User: Which surface of the flagellar protein FliT, from Betaproteobacteria, does this nanobody cover?

Target: MLLMPSQIELYQEMSSLSDDMVSAARARDWDRLIALEQAVVALRDALMQDCGSDLSGPELEGKARLIQRILDNDAEVRRHTEPRLEQLRQFLGGRPVERVCGI

Starting nanobody: QVQLQESGGGLVQAGGSLRLSCAASGHTSGISAIGWFRQAPGKEREFVGAIKLKDGSTSYADSVKDRFTISRDNAKNTVYLEMNNLKPEDTAVYYCAALYNPNVPEYDETNYAYWGQGTQVTVSS

Computed backbone of the complex, before any changes:
Amino acid sequence: MLLMPSQIELYQEMSSLSDDMVSAARARDWDRLIALEQAVVALRDALMQDCGSDLSGPELEGKARLIQRILDNDAEVRRHTEPRLEQLRQFLGGRPVERVCGI
Amino acid sequence: QVQLQESGGGLVQAGGSLRLSCAASGHTSGISAIGWFRQAPGKEREFVGAIKLKDGSTSYADSVKDRFTISRDNAKNTVYLEMNNLKPEDTAVYYCAALYNPNVPEYDETNYAYWGQGTQVTVSS
């Protein structure tokens, strides 16, 4: 009988996939990036079906680190897929421009 | 990172048999299916067959149905492609690949996230 993967195993796998997404984005391998994104979506759907699992303190810390890594990787991928938006973010320092004397 | 490694390729006489192996390593628990594809020189890569890891059900391209069998080792991350009654047109590089989304067609190579490096199968007349 095939064991169902644990919540932590799925997050570990998502983190690994997101690392590969960064590599694909940096290499401009868009076909690979799309396939990797489909894999991440499939794991996210599996996690939603397994939601509500109780985790120990150390497991929660591990989960938080994996989630943070996934979020950091997503931000890096977006920088390569939306270069114009990234230039604007760097120009603005991450803040919206205020229109003080607009006219 | 998932890594797939094919092995077992080689030269075989027409009518012969060969068994390929696909060994998976890394974080593999989310893989829903392993597919086999092949590419002959100057041709597009084509679907050969796939096995769903949850229930072991298999599917095959019409060109290889009844001659090829896909199986797995229950205790290992290894999938096999057993090829019988081989023909010269079976000459190709054979690839295994990992599919995560169980709700997409297994025959569509664009749905596969990870690919092996391939193993050469040559069937002589």
């Amino acid at each position: 009988m095939l064991l169902m993967p644990s919540q932590i195993e799925l997050y570990q796998e998502m983190s690994s996939l997101s690392d590969d997404m960064v590599s694909a984005a940096r290499a401009r391998d868009w076909d690979r990036l799309i396939a990797l994104e489909q894999a991440v979506v499939a794991l996210r759907d599996a996690l939603m079906q397994d939601c509500g699992s109780d985790l120990s303190g150390p497991e929660l810390e591990g989960k938080a680190r994996l989630i943070q890594r996934i979020l950091d990787n997503d931000a890096e991928v977006r920088r390569h897929t939306e270069p114009r938006l990234e230039q604007l973010r760097q120009f603005l320092g991450g803040r919206p421009v205020e229109r003080v004397c607009g006219i | 990172q998932v890594q797939l490694q094919e092995s077992g390729g080689g030269l075989v006489q027409a009518g012969g048999s060969l068994r390929l192996s696909c060994a998976a390593s890394g974080h593999t628990s989310g893989i829903s299916a392993i597919g086999w594809f092949r590419q002959a020189p100057g041709k597009e890569r084509e679907f050969v067959g796939a096995i769903k890891l949850k229930d072991g059900s298999t599917s095959y391209a019409d060109s290889v149905k009844d001659r090829f069998t896909i199986s797995r080792d229950n205790a290992k991350n290894t999938v096999y492609l057993e090829m019988n009654n081989l023909k010269p047109e079976d000459t190709a590089v054979y690839y295994c690949a990992a599919l995560y989304n169980p709700n997409v067609p297994e025959y569509d190579e664009t749905n596969y996230a990870y690919w092996g490096q391939g193993t050469q199968v040559t069937v002589s007349s």

Advisor: It covers a helical face where FliT's acidic E13 and D20 lie beside its nonpolar L17, L36, A39 and L43. In the binder's CDR1, H27 rests against target Q12 and E13, while S29 and G30 hydrogen bond to that glutamate. In CDR3, Y100 and Y114 lie on the nonpolar patch and hydrogen bond to target E13 and D20, respectively.

Numbering runs sequentially along each chain, without an antibody scheme. Every structure and outcome here comes from computation, and none from an assay.

User: Will the target be bound less tightly after the binder edit S29->V?

Advisor: No, about equally tightly, by prediction. Valine trades serine's hydrogen bonds to target E13 for packing against target P5 and E9, and binder H27 and G30 lose their contacts. The new packing may offset those losses. The starting design remains the running best.

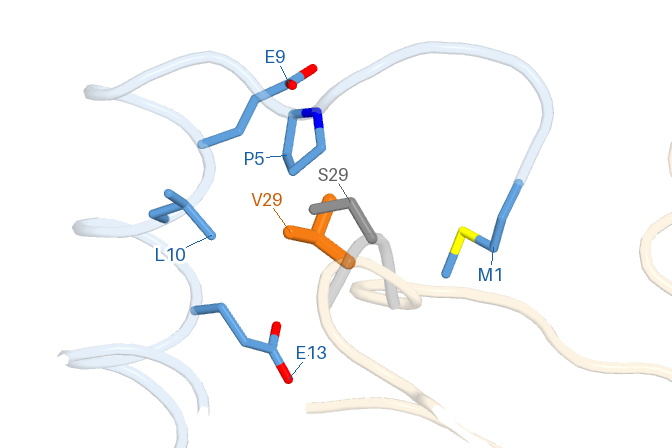
S29->V near target P5, E9 and E13, with the old side chain gray, the new one orange and target residues blue. These views use one predicted model apiece and draw its polar contacts as dashes; some don't hold up in repeat predictions, and the text doesn't count them.

User: So if I introduce S29->R + N101->L, does binding go down?

Advisor: Yes, predicted binding drops. Binder S29 normally bonds to target E13, while N101 in CDR3 only grazes target A42. The variant cannot be placed reliably, so contacts cannot tell us which edit hurts.

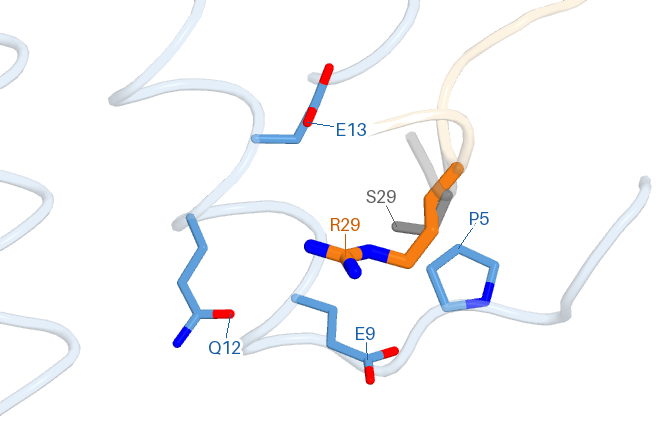
S29->R near target P5, E9, Q12 and E13.

User: How does H27->L affect recognition of the target?

Advisor: Predicted recognition improves, and L27 joins the running best. Leucine lies against target Q12 and E13 just as histidine does, although binder Y100 loses contact with target L43. A nonpolar side chain may fit better along the carbon stems of those two polar residues.

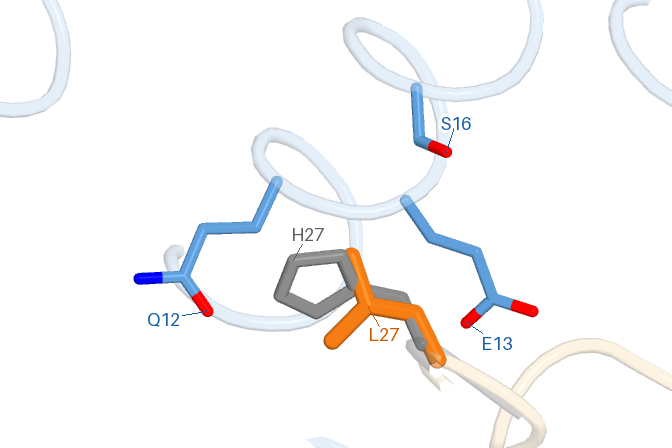
H27->L beside target Q12, E13 and S16.

User: I'm deciding whether to order T28->H + A113->M. Does it bind better or worse than the running best?

Advisor: Far worse, in the prediction. Binder T28 barely reaches target E13, and the backbone of A113 bonds to target R32. The variant has no dependable pose. Methionine might crowd the helix opposite CDR3, but its effect cannot be separated from histidine's.

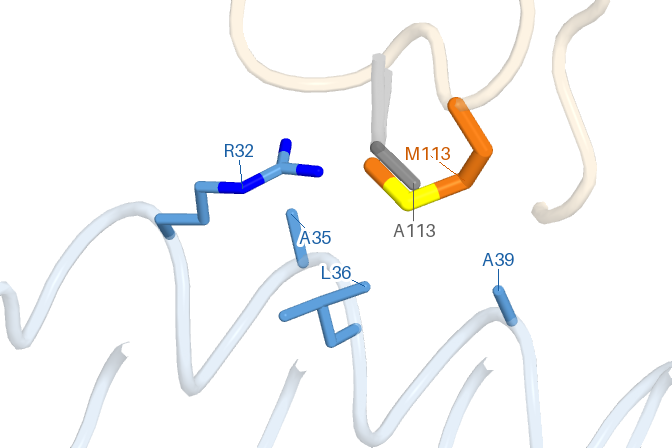
A113->M near target R32, A35, L36 and A39.

User: Pick the word for binding with V104->L + T110->R: stronger or weaker?

Advisor: Stronger, as modelled, and both CDR3 edits carry forward. Leucine settles against target Q38, which valine only brushes, and binder N101 gains packing against target A42. Arginine, like threonine, hardly meets target A35. Leucine's longer reach is a plausible explanation, though the pair shares the credit.

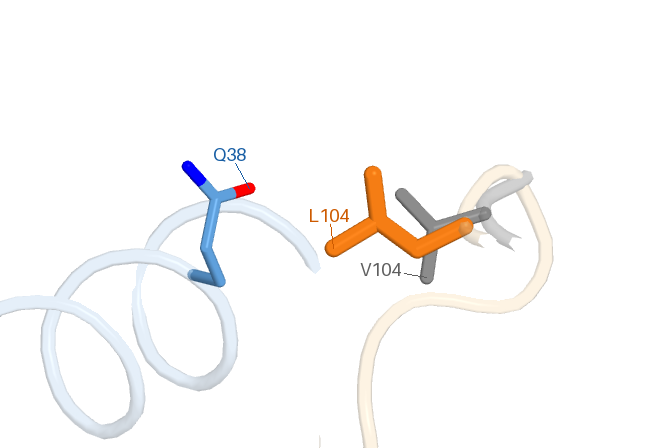
V104->L beside target Q38.

User: In your opinion, does S29->R + Y100->K push affinity up or down?

Advisor: Predicted affinity goes sharply down. In the running best, S29 touches target P5 and bonds to target E13, while Y100 covers target L17 and A39. No reliable pose emerges for the variant. Long, charged side chains may suit these sites poorly, despite the acidic residues nearby.

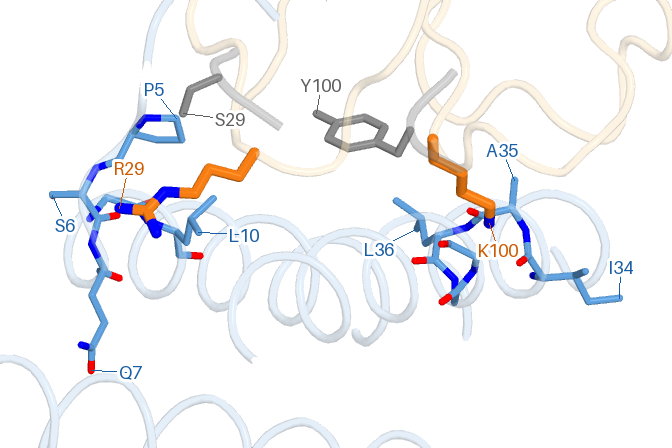
S29->R + Y100->K laid onto the earlier design's pose, near target P5, E9, A35 and L36.

User: Will the target be held less tightly after L27->K + N101->S?

Advisor: Yes, less tightly, by prediction. Lysine still lies against target Q12 and E13, but gains no salt bridge. Serine loses asparagine's hydrogen bond to target Q38 and most of its contact with target A42, probably because it is shorter. Either edit could contribute.

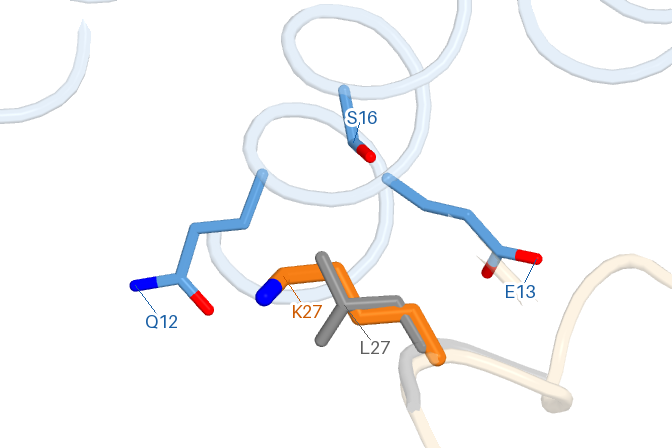
L27->K beside target Q12, E13 and S16.

User: If I introduce T28->Y, does binding go down?

Advisor: No, computed binding holds steady. Tyrosine skims target E13 as threonine does, and binder L27 loses contact with target Q12. The larger ring seems to find little to hold here, and the running best is unchanged.

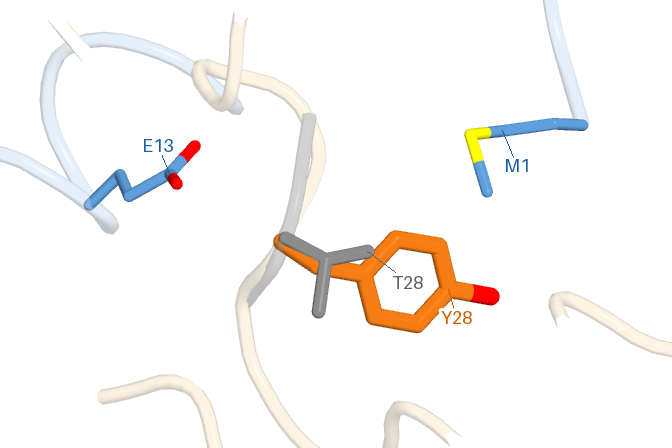
T28->Y near target M1 and E13.

User: Could you help me understand what K54->M + Y114->F does to recognition?

Advisor: Predicted recognition suffers badly. Binder K54, in CDR2, only grazes target L2, whereas Y114 nestles against target L17, D20 and L36 and hydrogen bonds to that aspartate. Phenylalanine lacks the hydroxyl for this bond. That is a likely cost, but with two edits and no trustworthy pose it remains an inference.

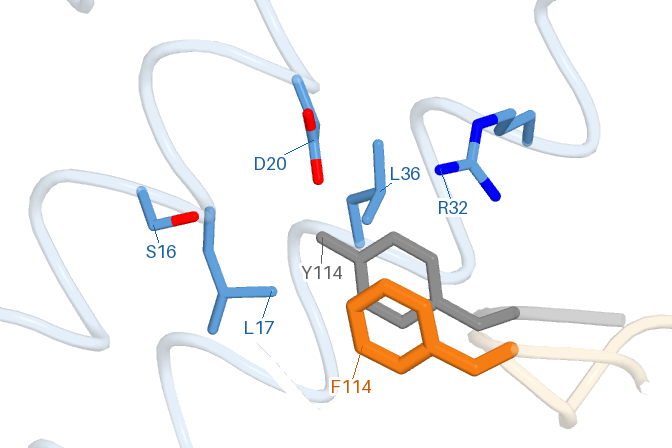
Y114->F among target L17, D20, R32 and L36.

User: Suppose I order S29->E + G30->E. Does it bind better or worse than the running best?

Advisor: Much worse, according to the prediction. Both original CDR1 residues hydrogen bond to target E13, and S29 also touches target P5. The variant's placement is uncertain, but two added negative charges near target E9 and E13 would be expected to meet repulsion.

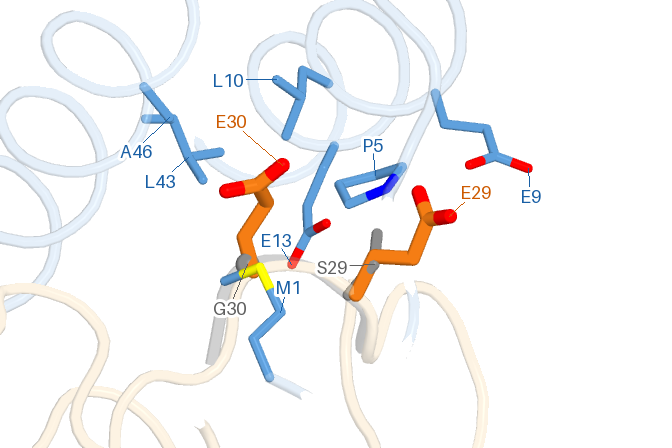
S29->E + G30->E laid onto the earlier design's pose, near target P5, E9, E13 and L43.

User: Stronger or weaker binding with L27->D + L53->V?

Advisor: Far weaker, as modelled. Binder L27 leans on target Q12 and E13, while L53 in CDR2 has no consistent contact. Aspartate would put a negative charge beside the target's glutamate, which may explain the loss. However, there is no reliable pose, and valine could also affect its own loop.

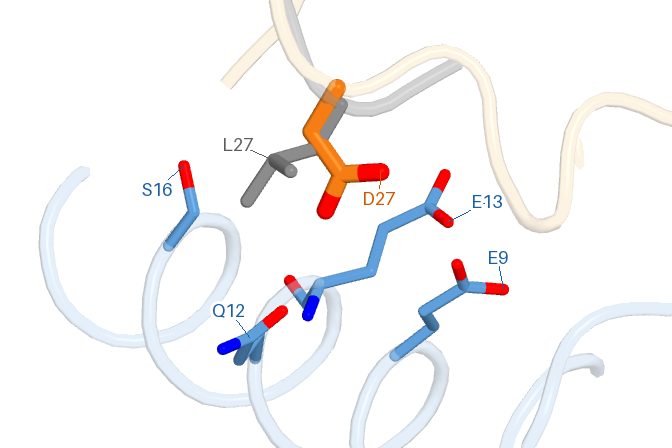
L27->D laid onto the earlier design's pose, near target E9, Q12, E13 and S16.

User: Which way do you think R110->K + Y114->T moves affinity?

Advisor: Down, by prediction. Binder position 110 stays at the fringe of target A35. Threonine at 114 barely reaches target L17, giving up tyrosine's packing and its bond to target D20, and binder A113 loses its backbone bond to target R32. Removing the ring looks like the main cost, though it is not isolated.

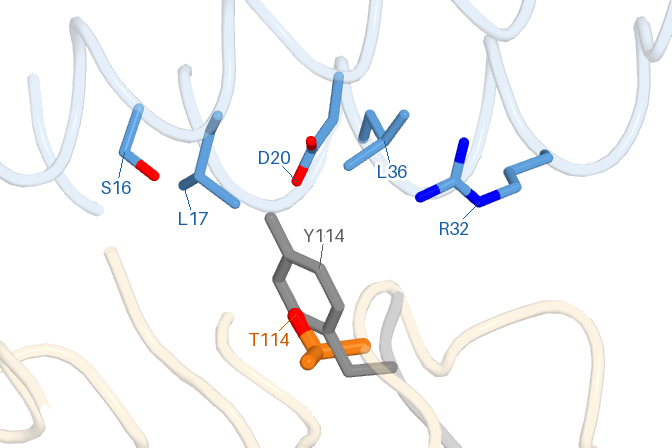
Y114->T among target L17, D20, R32 and L36.

User: Will the target be bound less tightly after G30->S + S32->Y?

Advisor: No, more tightly in the prediction, so both edits enter the running best. Serine at 30 keeps the backbone bond to target E13, adds a side-chain bond to it and touches target L43. Position 32 has no steady contact before or after.

Elsewhere, binder L53 meets target M1, Y100 exchanges target L17 for L43, and S29 loses its side-chain bond to target E13. A small hydroxyl group seems well suited to position 30, but Y32 may help indirectly.

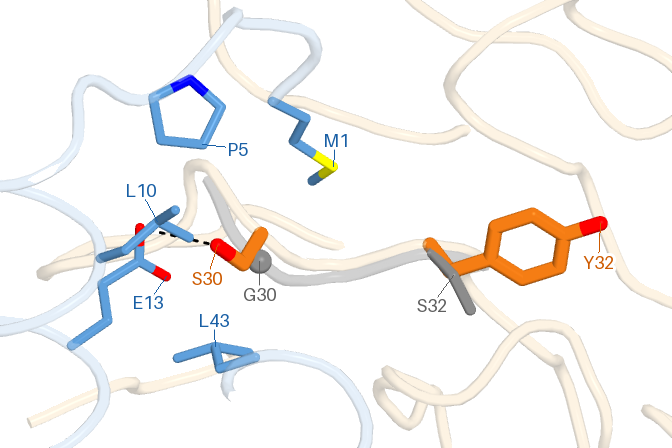
G30->S + S32->Y near target M1, E13 and L43.

User: So with T28->Y + E109->P, does binding go down?

Advisor: No, predicted binding stays about level, and neither edit is kept. Binder Y28 rests on target L2, whereas threonine only brushes target M1 and E13. Position 109 makes no steady contact either way. Hydrogen bonding to target E13 passes from binder S30 to Y100, and L27 shifts from target Q12 to E9, so gains and losses may cancel.

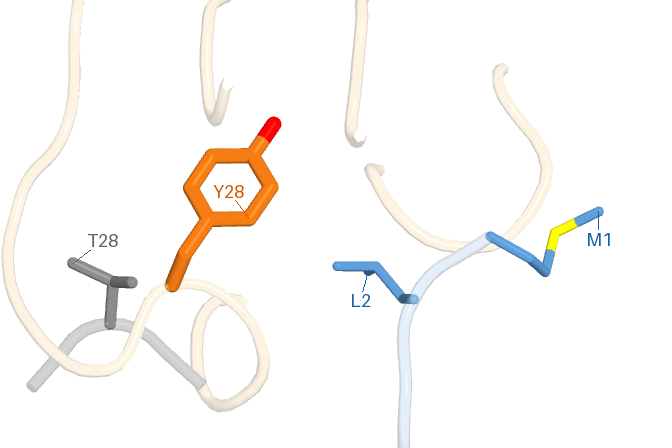
T28->Y beside target M1 and L2.

User: What is the effect of K54->R + R110->L on recognition?

Advisor: Modelled recognition looks essentially the same, so the running best stands. Arginine at 54 lies against target M4, where lysine merely grazes target L2, but binder L53 loses target M1. Leucine at 110 only skims target D31 and A35. This looks like an even exchange of contacts.

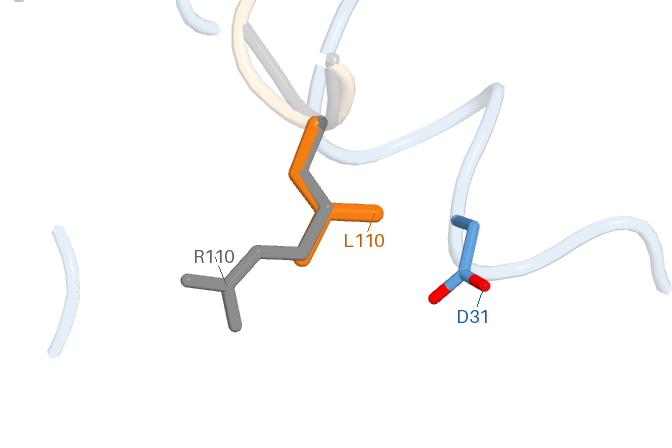
R110->L near target D31.

User: I'm considering ordering L27->K + S30->A. Is its binding better or worse than the running best's?

Advisor: Worse; predicted binding drops. Lysine keeps the contacts with target Q12 and E13. Alanine retains the backbone bond to target E13 and the packing against target L43, but loses the hydroxyl's bond, while binder S29 regains its own. The missing hydroxyl, the replacement of leucine or both may be responsible.

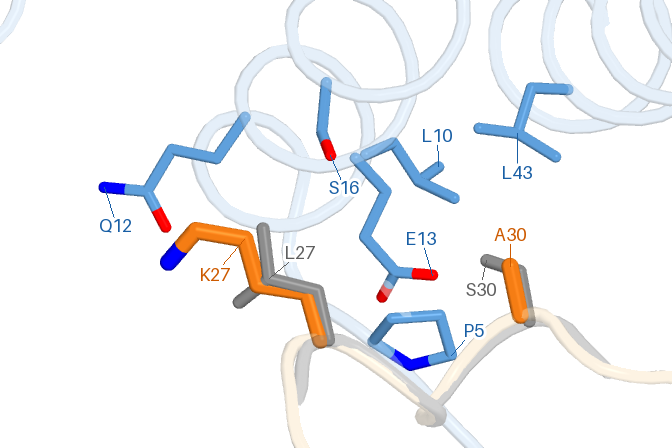
L27->K + S30->A near target Q12, E13 and L43.

User: Which word fits binding with L104->F + Y112->Q: stronger or weaker?

Advisor: Weaker, by a large predicted margin. Binder L104 sits against target Q38, and Y112 scarcely touches target A35. With no dependable pose for the variant, these modest contacts do not explain so large a loss. A change in CDR3's shape is one possibility.

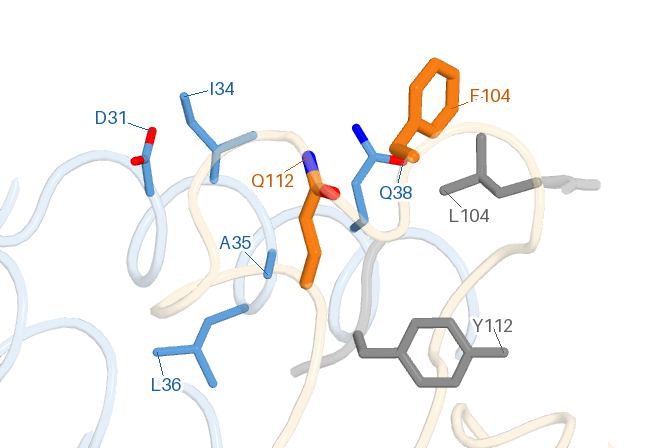
L104->F + Y112->Q laid onto the earlier design's pose, near target D31, A35 and Q38.

User: I'd welcome your view on whether K54->F + Y100->F pushes affinity up or down.

Advisor: Steeply down, as computed. Binder position 54 loses its faint contact with target L2, and F100 keeps target A39 but loses L43. The binder's L27, S29 and L53 also let go of target Q12, P5 and M1, respectively, although S29 gains a bond to target E13 and A113 meets target A35. Tyrosine's hydroxyl may help seat the loop, but it makes no steady bond to the target in the running best, so the cause is uncertain.

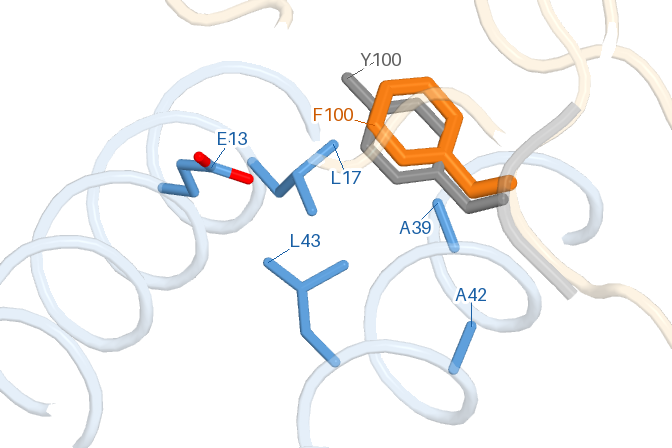
Y100->F among target E13, L17, A39 and L43.

User: Will the target be bound less tightly after T28->Y + K54->R?

Advisor: No, more tightly by prediction, and this becomes the running best. Both original residues barely reach the target. Now binder Y28 rests on target L2, while R54 hydrogen bonds to the backbone of target L2 and L3 and lies against target L2 and M4. Binder S29 also meets target L2, L27 moves from target Q12 to E9, and Y100 replaces S30 in bonding to target E13.

Neither edit brings a gain in its earlier settings, which suggests that the two cooperate in holding FliT's N-terminal loop.

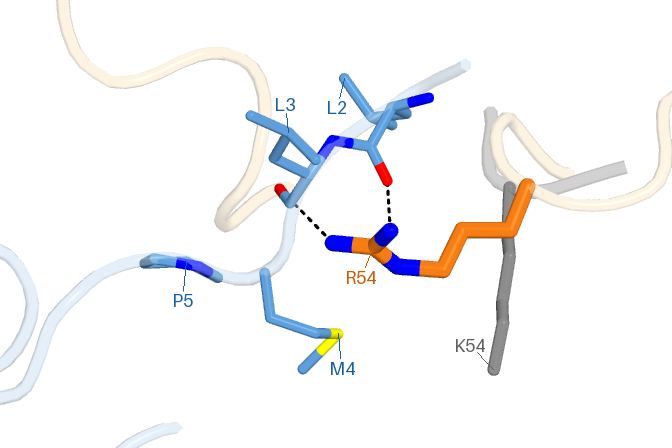
K54->R beside target L2, L3, M4 and P5.

User: Which design is best overall?

Advisor: The one carrying H27->L + T28->Y + G30->S + S32->Y + K54->R + V104->L + T110->R. It is predicted to bind far better than the starting nanobody, with a confidently modelled interface.

Final nanobody: QVQLQESGGGLVQAGGSLRLSCAASGLYSSIYAIGWFRQAPGKEREFVGAIKLRDGSTSYADSVKDRFTISRDNAKNTVYLEMNNLKPEDTAVYYCAALYNPNLPEYDERNYAYWGQGTQVTVSS

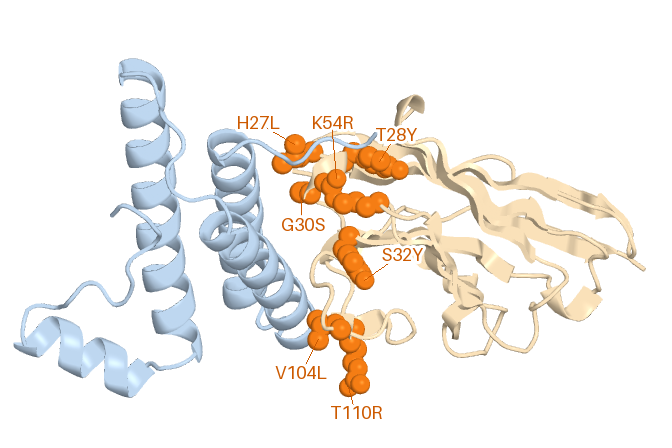
The whole final complex, with the target pale blue, the binder pale orange and side chains that differ from the start as orange spheres.

User: What does this target want from a binder?

Advisor: The predictions favor two CDR3 tyrosines on the helical face, each offering a ring for packing and a hydroxyl for an acidic partner. Binder Y114 covers target L17 and L36 and bonds to target D20, while Y100 covers target A39 and bonds to target E13. Nearby, asparagine at 101 and leucine at 104 engage target Q38.

In CDR1, they favor leucine at 27 and small, uncharged residues at 29 and 30, with serine at both in the best design. Tyrosine at 28 together with arginine at 54 extends the interface onto the target's N-terminal loop. Binder Y32 and R110 arrive in improved pairs but make little or no contact, so their own value is unclear.

The predictions disfavor variants with charges of either sign at binder positions 27 and 29, an acid at 30, or replacements for Y100, N101 or Y114. The pairs T28->H + A113->M and L104->F + Y112->Q also fare very poorly. All these cautions come from paired edits, so blame on any one residue is tentative; only H27->L shows a predicted gain on its own.